Biochemist: The target is outer membrane protein assembly factor BamD from Eubacteriales, possibly just one domain: MICDELFNKACEEKINGNLERAYELFSEIVFYYPGTEYAIFANEEMTALSAMNSEYLDVMYEQSIA

The starting nanobody, numbered sequentially along its chain, is: QVQLQESGGGLVQAGGSLRLSCAASGNVGRIYIMGWYRQAPGKERELVASINVKGKIRYADSVKGRFTISRDNAKNTVYLQMNSLKPEDTAVYYCAALLAPSSGSGRRSIANYVYWGQGTQVTVSS

Predicted structure:
């Protein structure tokens, strides 16, 4: 998937309230396309989603170890 | 705030296998993605494989069917099983981790980006 298409998809998920999915997609941009402008924007989006509640991240982590 | 230590690299003949390990220490509870990049001389660093906290896996097309990433959460370690190795796989392999932001407090950092290990050499002879 092209990086800009992935970023647009992440934004759509965020707008639709699918915040866990949006977070996952933004993390993929940061990890897979480091050094791009999209990685900078995606990192800012992850930071904003994390600022909402650290409990959000704990829920995602707990799902991974279940 | 995370340290990554790679091991398992070395010299192997084409067609052979190697298993790389990456042990994470430090603030390991915040790791969201772990994986492997590689860099051959004169080339850009490229993604090889990754696995996130939900178990979602991605491979580079060039290694699909030959390489397998796995994770041992009890040891905070990811593995890269490399089979059917080719001379083109010769590179320094780097473990990488993406940490989730820890609080959202607004504390400044240069970036909540990728942490890198020191790398391990894999050399595949013909």
């Amino acid at each position: 998937m092209i990086c800009d298409e992935l970023f647009n998809k992440a934004c759509e998920e965020k707008i639709n309230g699918n915040l866990e999915r949006a977070y996952e997609l933004f993390s993929e941009i940061v990890f897979y396309y480091p050094g791009t402008e999209y990685a900078i924007f995606a990192n800012e989006e992850m930071t904003a989603l994390s600022a909402m509640n650290s409990e959000y991240l704990d829920v995602m982590y707990e799902q991974s170890i279940a | 705030q995370v340290q990554l230590q790679e091991s398992g690299g070395g010299l192997v003949q084409a067609g052979g296998s190697l298993r790389l390990s990456c042990a994470a220490s430090g603030n390991v509870g915040r790791i969201y993605i772990m994986g492997w990049y590689r860099q051959a001389p004169g080339k850009e660093r490229e993604l090889v494989a990754s696995i996130n906290v939900k178990g979602k896996i991605r491979y580079a097309d060039s290694v699909k069917g030959r390489f397998t990433i796995s994770r041992d959460n009890a040891k905070n370690t990811v593995y890269l099983q490399m089979n059917s190795l080719k001379p083109e796989d010769t590179a320094v392999y780097y473990c990488a981790a993406l940490l989730a932001p820890s609080s959202g407090s607004g504390r400044r950092s240069i970036a909540n980006y990728v942490y890198w290990g020191q790398g391990t050499q894999v050399t595949v002879s013909s």

Structural biologist: All structures and outcomes here are computed predictions, not experimental measurements.

Biochemist: What does R58L+G104W do?

Structural biologist: Predicted binding is far weaker, with no reliable placement of the binder. In CDR2, R58 rests against target Y32, while G104 in CDR3 has no lasting contact. Shortening the former or adding bulk at the latter could be responsible.

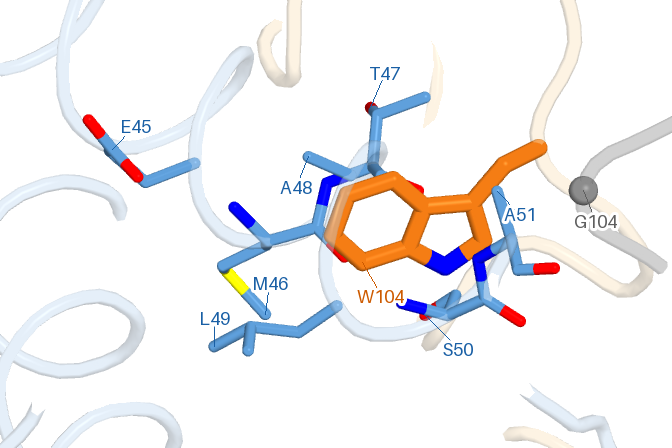
G104W overlaid on the earlier pose near target E45 through A51, with old side chains gray, new ones orange and target residues blue. Throughout, dashed lines are the polar contacts of just the one model drawn; the text counts only contacts that most of the models share.

Biochemist: And I31V+V53A?

Structural biologist: This mutant is expected to enhance affinity and becomes the current lead. V31 in CDR1 now grazes target Y61, while A53 in CDR2 keeps little of valine's contact with target S64. The smaller side chains may let the binder resettle: it shifts, and its Y32 gains a hydrogen bond to target Y23.

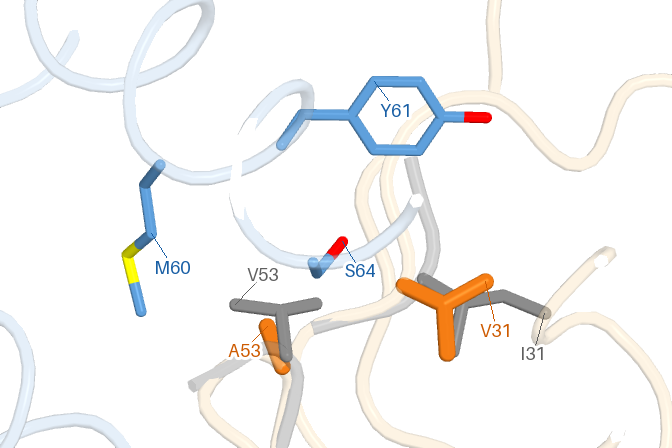
I31V+V53A with target M60, Y61 and S64.

Biochemist: What about A97R+R108V in CDR3?

Structural biologist: The pair is predicted to destabilize the complex severely, leaving its arrangement uncertain. Valine cannot keep R108's salt bridge to target D58, and arginine may not fit where A97 skims target F31.

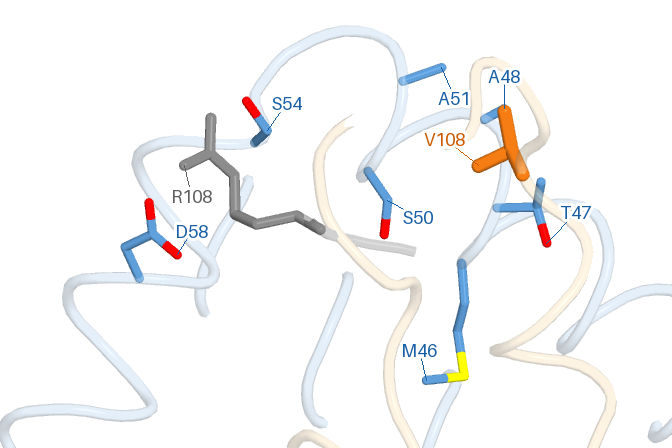
R108V overlaid on the earlier pose near target T47, S50, S54 and D58.

Biochemist: How does I110L fare?

Structural biologist: Predicted binding is essentially unchanged, so I110 stays. This CDR3 residue lies against target T47, S50 and A51. Leucine, similarly sized and nonpolar, keeps the last two contacts and meets T47 through a backbone hydrogen bond.

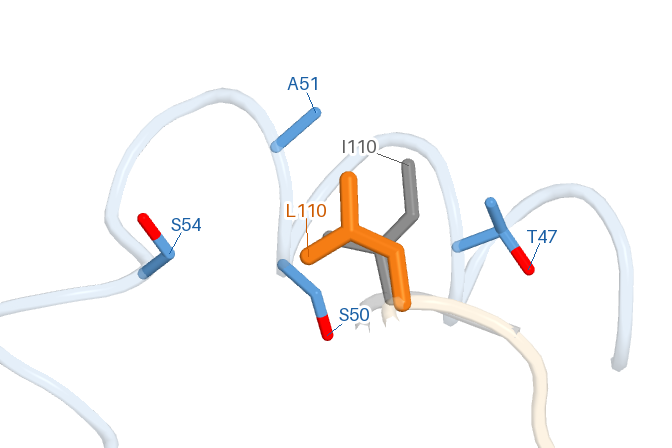
I110L with target T47, S50, A51 and S54.

Biochemist: What happens with G104S+S109N+A111R?

Structural biologist: These CDR3 mutations are predicted to boost binding, and all enter the current lead. Their own contacts don't explain it: positions 104 and 109 remain free of the target, and 111 still only brushes target T47. Elsewhere, binder S50 gains contact with target F31, and binder W116 with target P34.

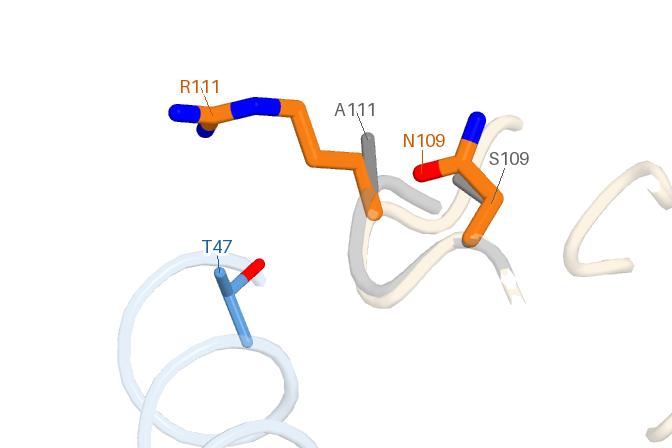
S109N+A111R beside target T47.

Biochemist: And G29S+N112F+Y113P?

Structural biologist: That mutant is expected to reduce affinity and is dropped. In CDR3, F112 keeps asparagine's backbone hydrogen bond to target N43 and contact with target M46, adding packing against target N43 and T47. Binder S29 and P113 make only glancing contacts, while binder L98 and I110 lose some packing. No single mutation can be blamed.

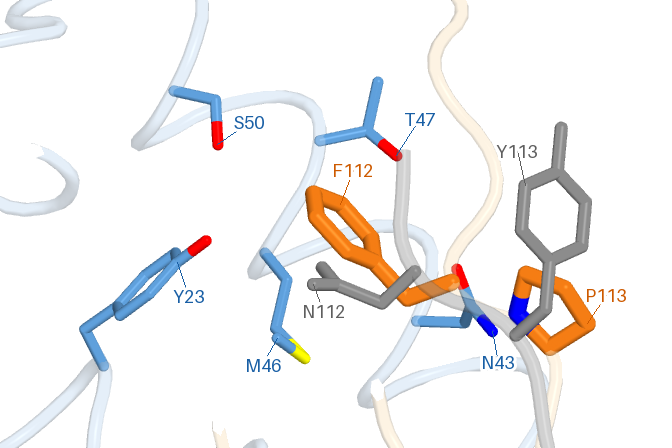
N112F+Y113P with target Y23, N43, M46, T47 and S50.

Biochemist: What does L98R do?

Structural biologist: It is predicted to diminish binding sharply, and no dependable pose emerges. L98 in CDR3 nestles against target S27, V30 and M46, a largely nonpolar patch that probably cannot accommodate a charge.

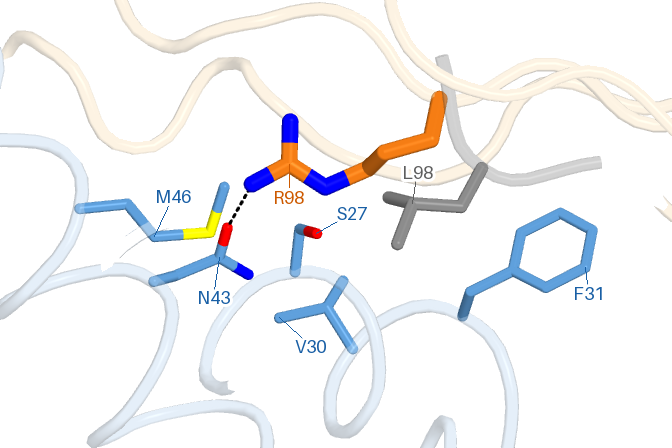
L98R with target S27, V30, F31, N43 and M46.

Biochemist: How about M34Y+N112W?

Structural biologist: Predicted binding is much weaker. Y34 in CDR1 grazes target F31 just as methionine does, and W112 keeps asparagine's contacts without adding any. The larger rings may disturb their neighbors, since binder Y32 loses its hydrogen bond to target Y23, and binder W116 leaves target P34.

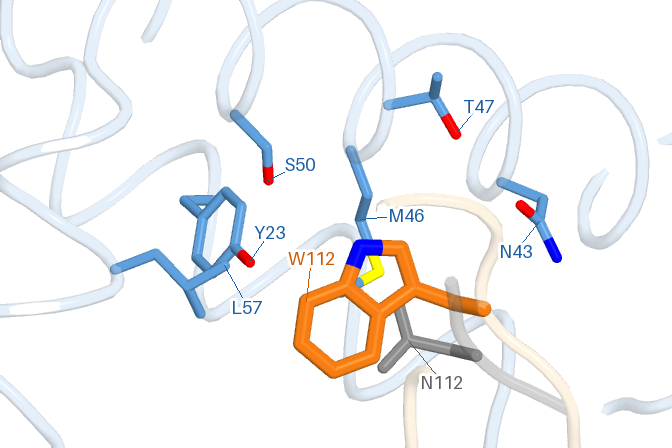
N112W with target Y23, N43, M46, T47, S50 and L57.

Biochemist: And G29S+N112F?

Structural biologist: Together they are expected to reduce affinity greatly. S29 in CDR1 makes no stable contact, and F112 merely preserves those with target N43 and M46. The binder shifts, and its I110 loses packing against target T47, S50 and A51, which may account for the cost.

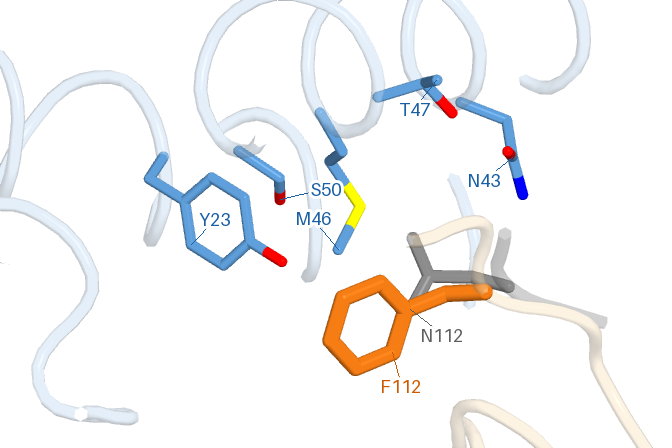
N112F with target Y23, N43, M46, T47 and S50.

Biochemist: What about I57L+I110P+N112F?

Structural biologist: This combination is predicted to destabilize the complex markedly. Position 57 in CDR2 stays off the target, and F112 retains the existing contacts. Proline only skims target T47 and S50, where isoleucine packs well, and may constrain the loop. Binder Y32 also loses its hydrogen bond to target Y23.

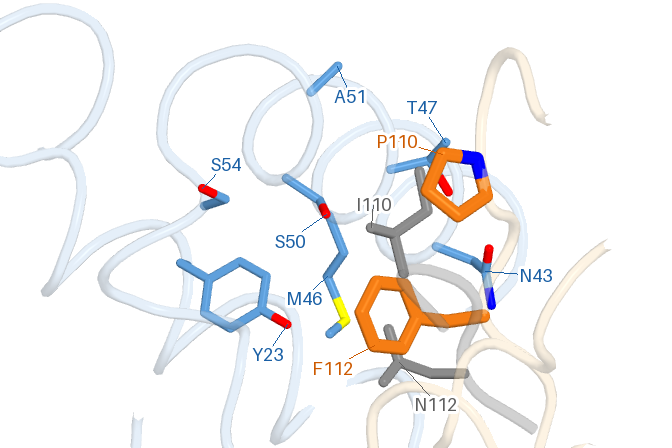
I110P+N112F with target Y23, N43, M46, T47, S50, A51 and S54.

Biochemist: How does Y32L+M34T in CDR1 fare?

Structural biologist: Predicted binding is weaker. Leucine still lies against target Y23 and reaches target Y61, but lacks tyrosine's hydroxyl for hydrogen bonding. T34, like methionine, hardly meets target F31. The pose moves, costing binder L98 and I110 some packing, and either mutation could contribute.

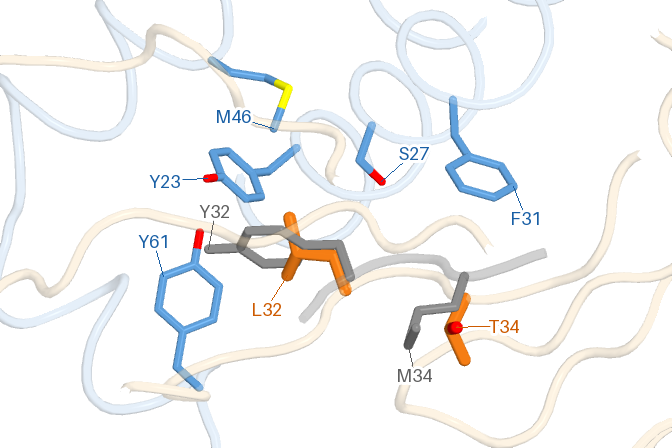
Y32L+M34T with target Y23, S27, F31, M46 and Y61.

Biochemist: And R108T+I110V?

Structural biologist: Expected affinity is about the same, so the current lead stands. R108 only brushes target D58 in this lead, whereas threonine hydrogen-bonds to it. The shorter V110 keeps target S50 and A51 but loses T47. Gain and loss may cancel.

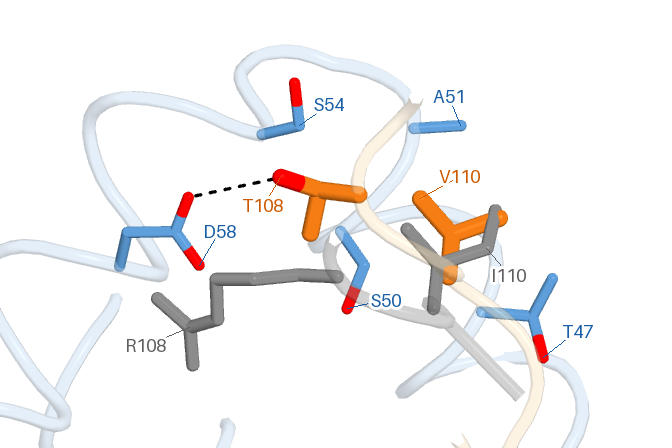
R108T+I110V with target T47, S50, A51, S54 and D58.

Biochemist: What happens with N52R+R58H+R111A?

Structural biologist: They are predicted to diminish binding drastically, with no trustworthy pose. In the current lead, N52 in CDR2 hydrogen-bonds to target E24, R58 leans on target Y32, and R111 grazes target T47. Arginine at 52 might be too long despite its complementary charge, but the three effects cannot be separated.

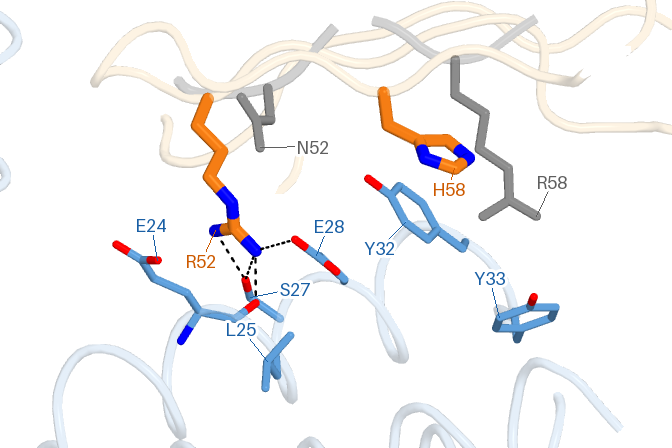
N52R+R58H with target E24, S27, E28, Y32 and Y33.

Biochemist: What does L98K do?

Structural biologist: Predicted binding is far weaker, and the binder's placement is uncertain. Like arginine, lysine replaces leucine's branched hydrocarbon with a long, charged chain. Both results suggest that target S27, V30 and M46 prefer a nonpolar partner.

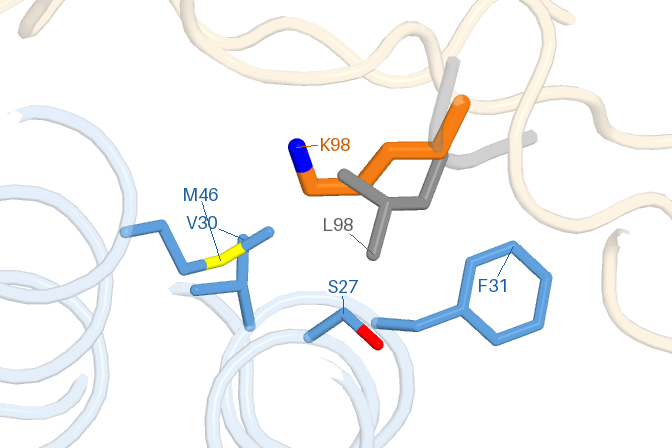
L98K with target S27, V30, F31 and M46.

Biochemist: And I33T+G35A in CDR1?

Structural biologist: The pair is expected to reduce affinity steeply, leaving no convincing pose. I33 covers target S27 and F31, and G35 sits just beside that phenylalanine. Threonine offers less hydrophobic surface, while alanine's methyl may crowd the ring.

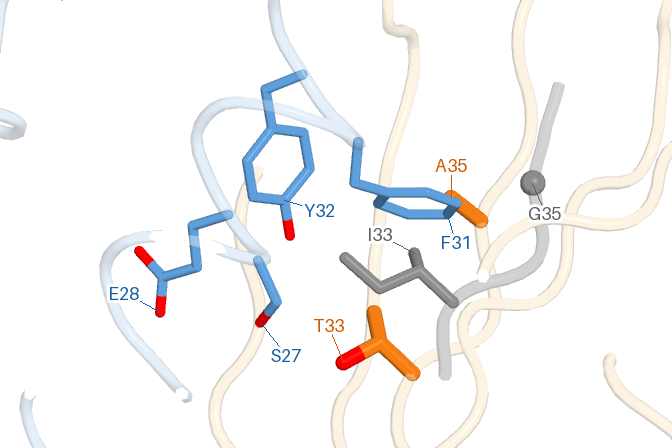
I33T+G35A with target S27, E28, F31 and Y32.

Biochemist: How about N112F alone?

Structural biologist: It is predicted to stabilize the complex and joins the current lead. The backbone hydrogen bond to target N43 survives, and packing extends from target M46 to Y23 and T47, a surface that plausibly suits an aromatic ring. Binder R30 gains a salt bridge to target E62, although binder I110 loses some packing. The earlier N112F mutants therefore seem to suffer from their accompanying mutations: G29S, with or without Y113P, and I57L+I110P.

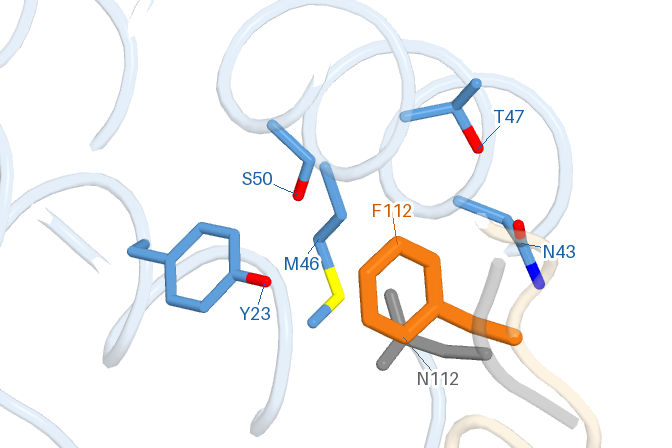
N112F with target Y23, N43, M46, T47 and S50.

Biochemist: What about G29S+M34T+V114I?

Structural biologist: Predicted binding is much weaker. In CDR3, V114 just brushes target V30, whereas isoleucine packs against target F31 and P34. Positions 29 and 34 gain nothing, however, and the binder shifts, breaking its R30 salt bridges to target D58 and E62. Glycine's flexibility at 29 may matter, though this mutant doesn't isolate it.

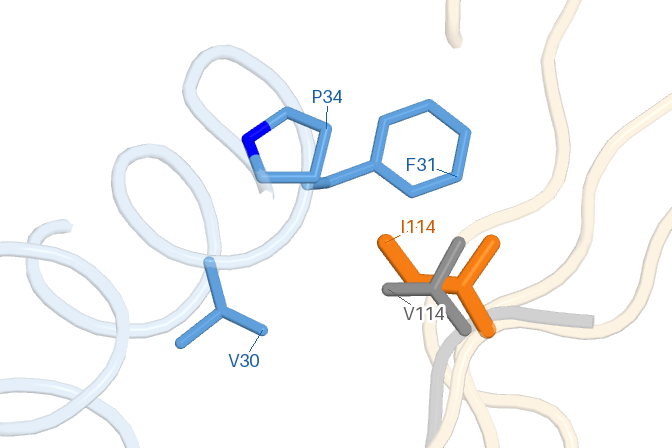
V114I with target V30, F31 and P34.

Biochemist: Which design is best overall?

Structural biologist: The one carrying I31V+V53A+G104S+S109N+A111R+N112F. Its predicted binding is far stronger than the starting nanobody's, with moderate confidence in the modelled interface.

Its sequence is: QVQLQESGGGLVQAGGSLRLSCAASGNVGRVYIMGWYRQAPGKERELVASINAKGKIRYADSVKGRFTISRDNAKNTVYLQMNSLKPEDTAVYYCAALLAPSSSSGRRNIRFYVYWGQGTQVTVSS

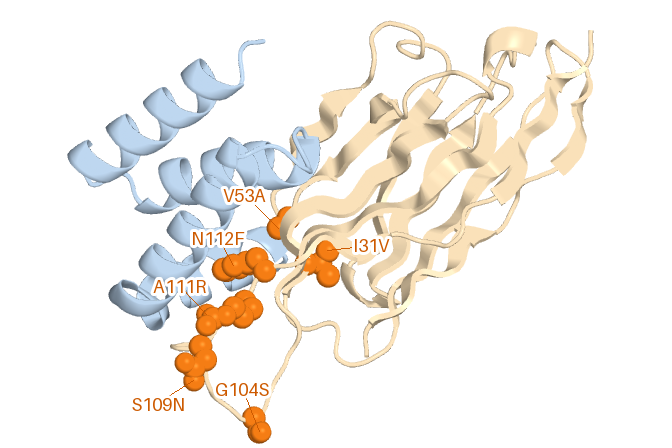
The final complex, with the target pale blue, the binder pale orange and side chains that differ from the start as orange spheres.

Biochemist: What does this target want from a binder?

Structural biologist: The predictions favor nonpolar packing on its helices, bordered by polar contacts. Binder I33, Y37, A96 and L98 cover the patch around target S27, V30 and F31. Target Y23 suits tyrosine at binder position 32, for hydrogen bonding, and phenylalanine at 112, which also covers target M46 and T47. Position 110 tolerates branched aliphatic side chains, and smaller residues at 31 and 53 are favored as a pair.

Around the edge, binder N52 hydrogen-bonds to target E24 and binder R58 rests on target Y32. Basic side chains meet the target's acids: binder R30 pairs with D58 and E62, R107 with D58, K54 with E20, and K56 with E28.

The clearest thing to avoid is positive charge at binder position 98. With less certainty, because these mutations come in combinations, the predictions also disfavor serine at 29, proline at 110, and replacing the binder's residues at 32 through 35, 52 or 58.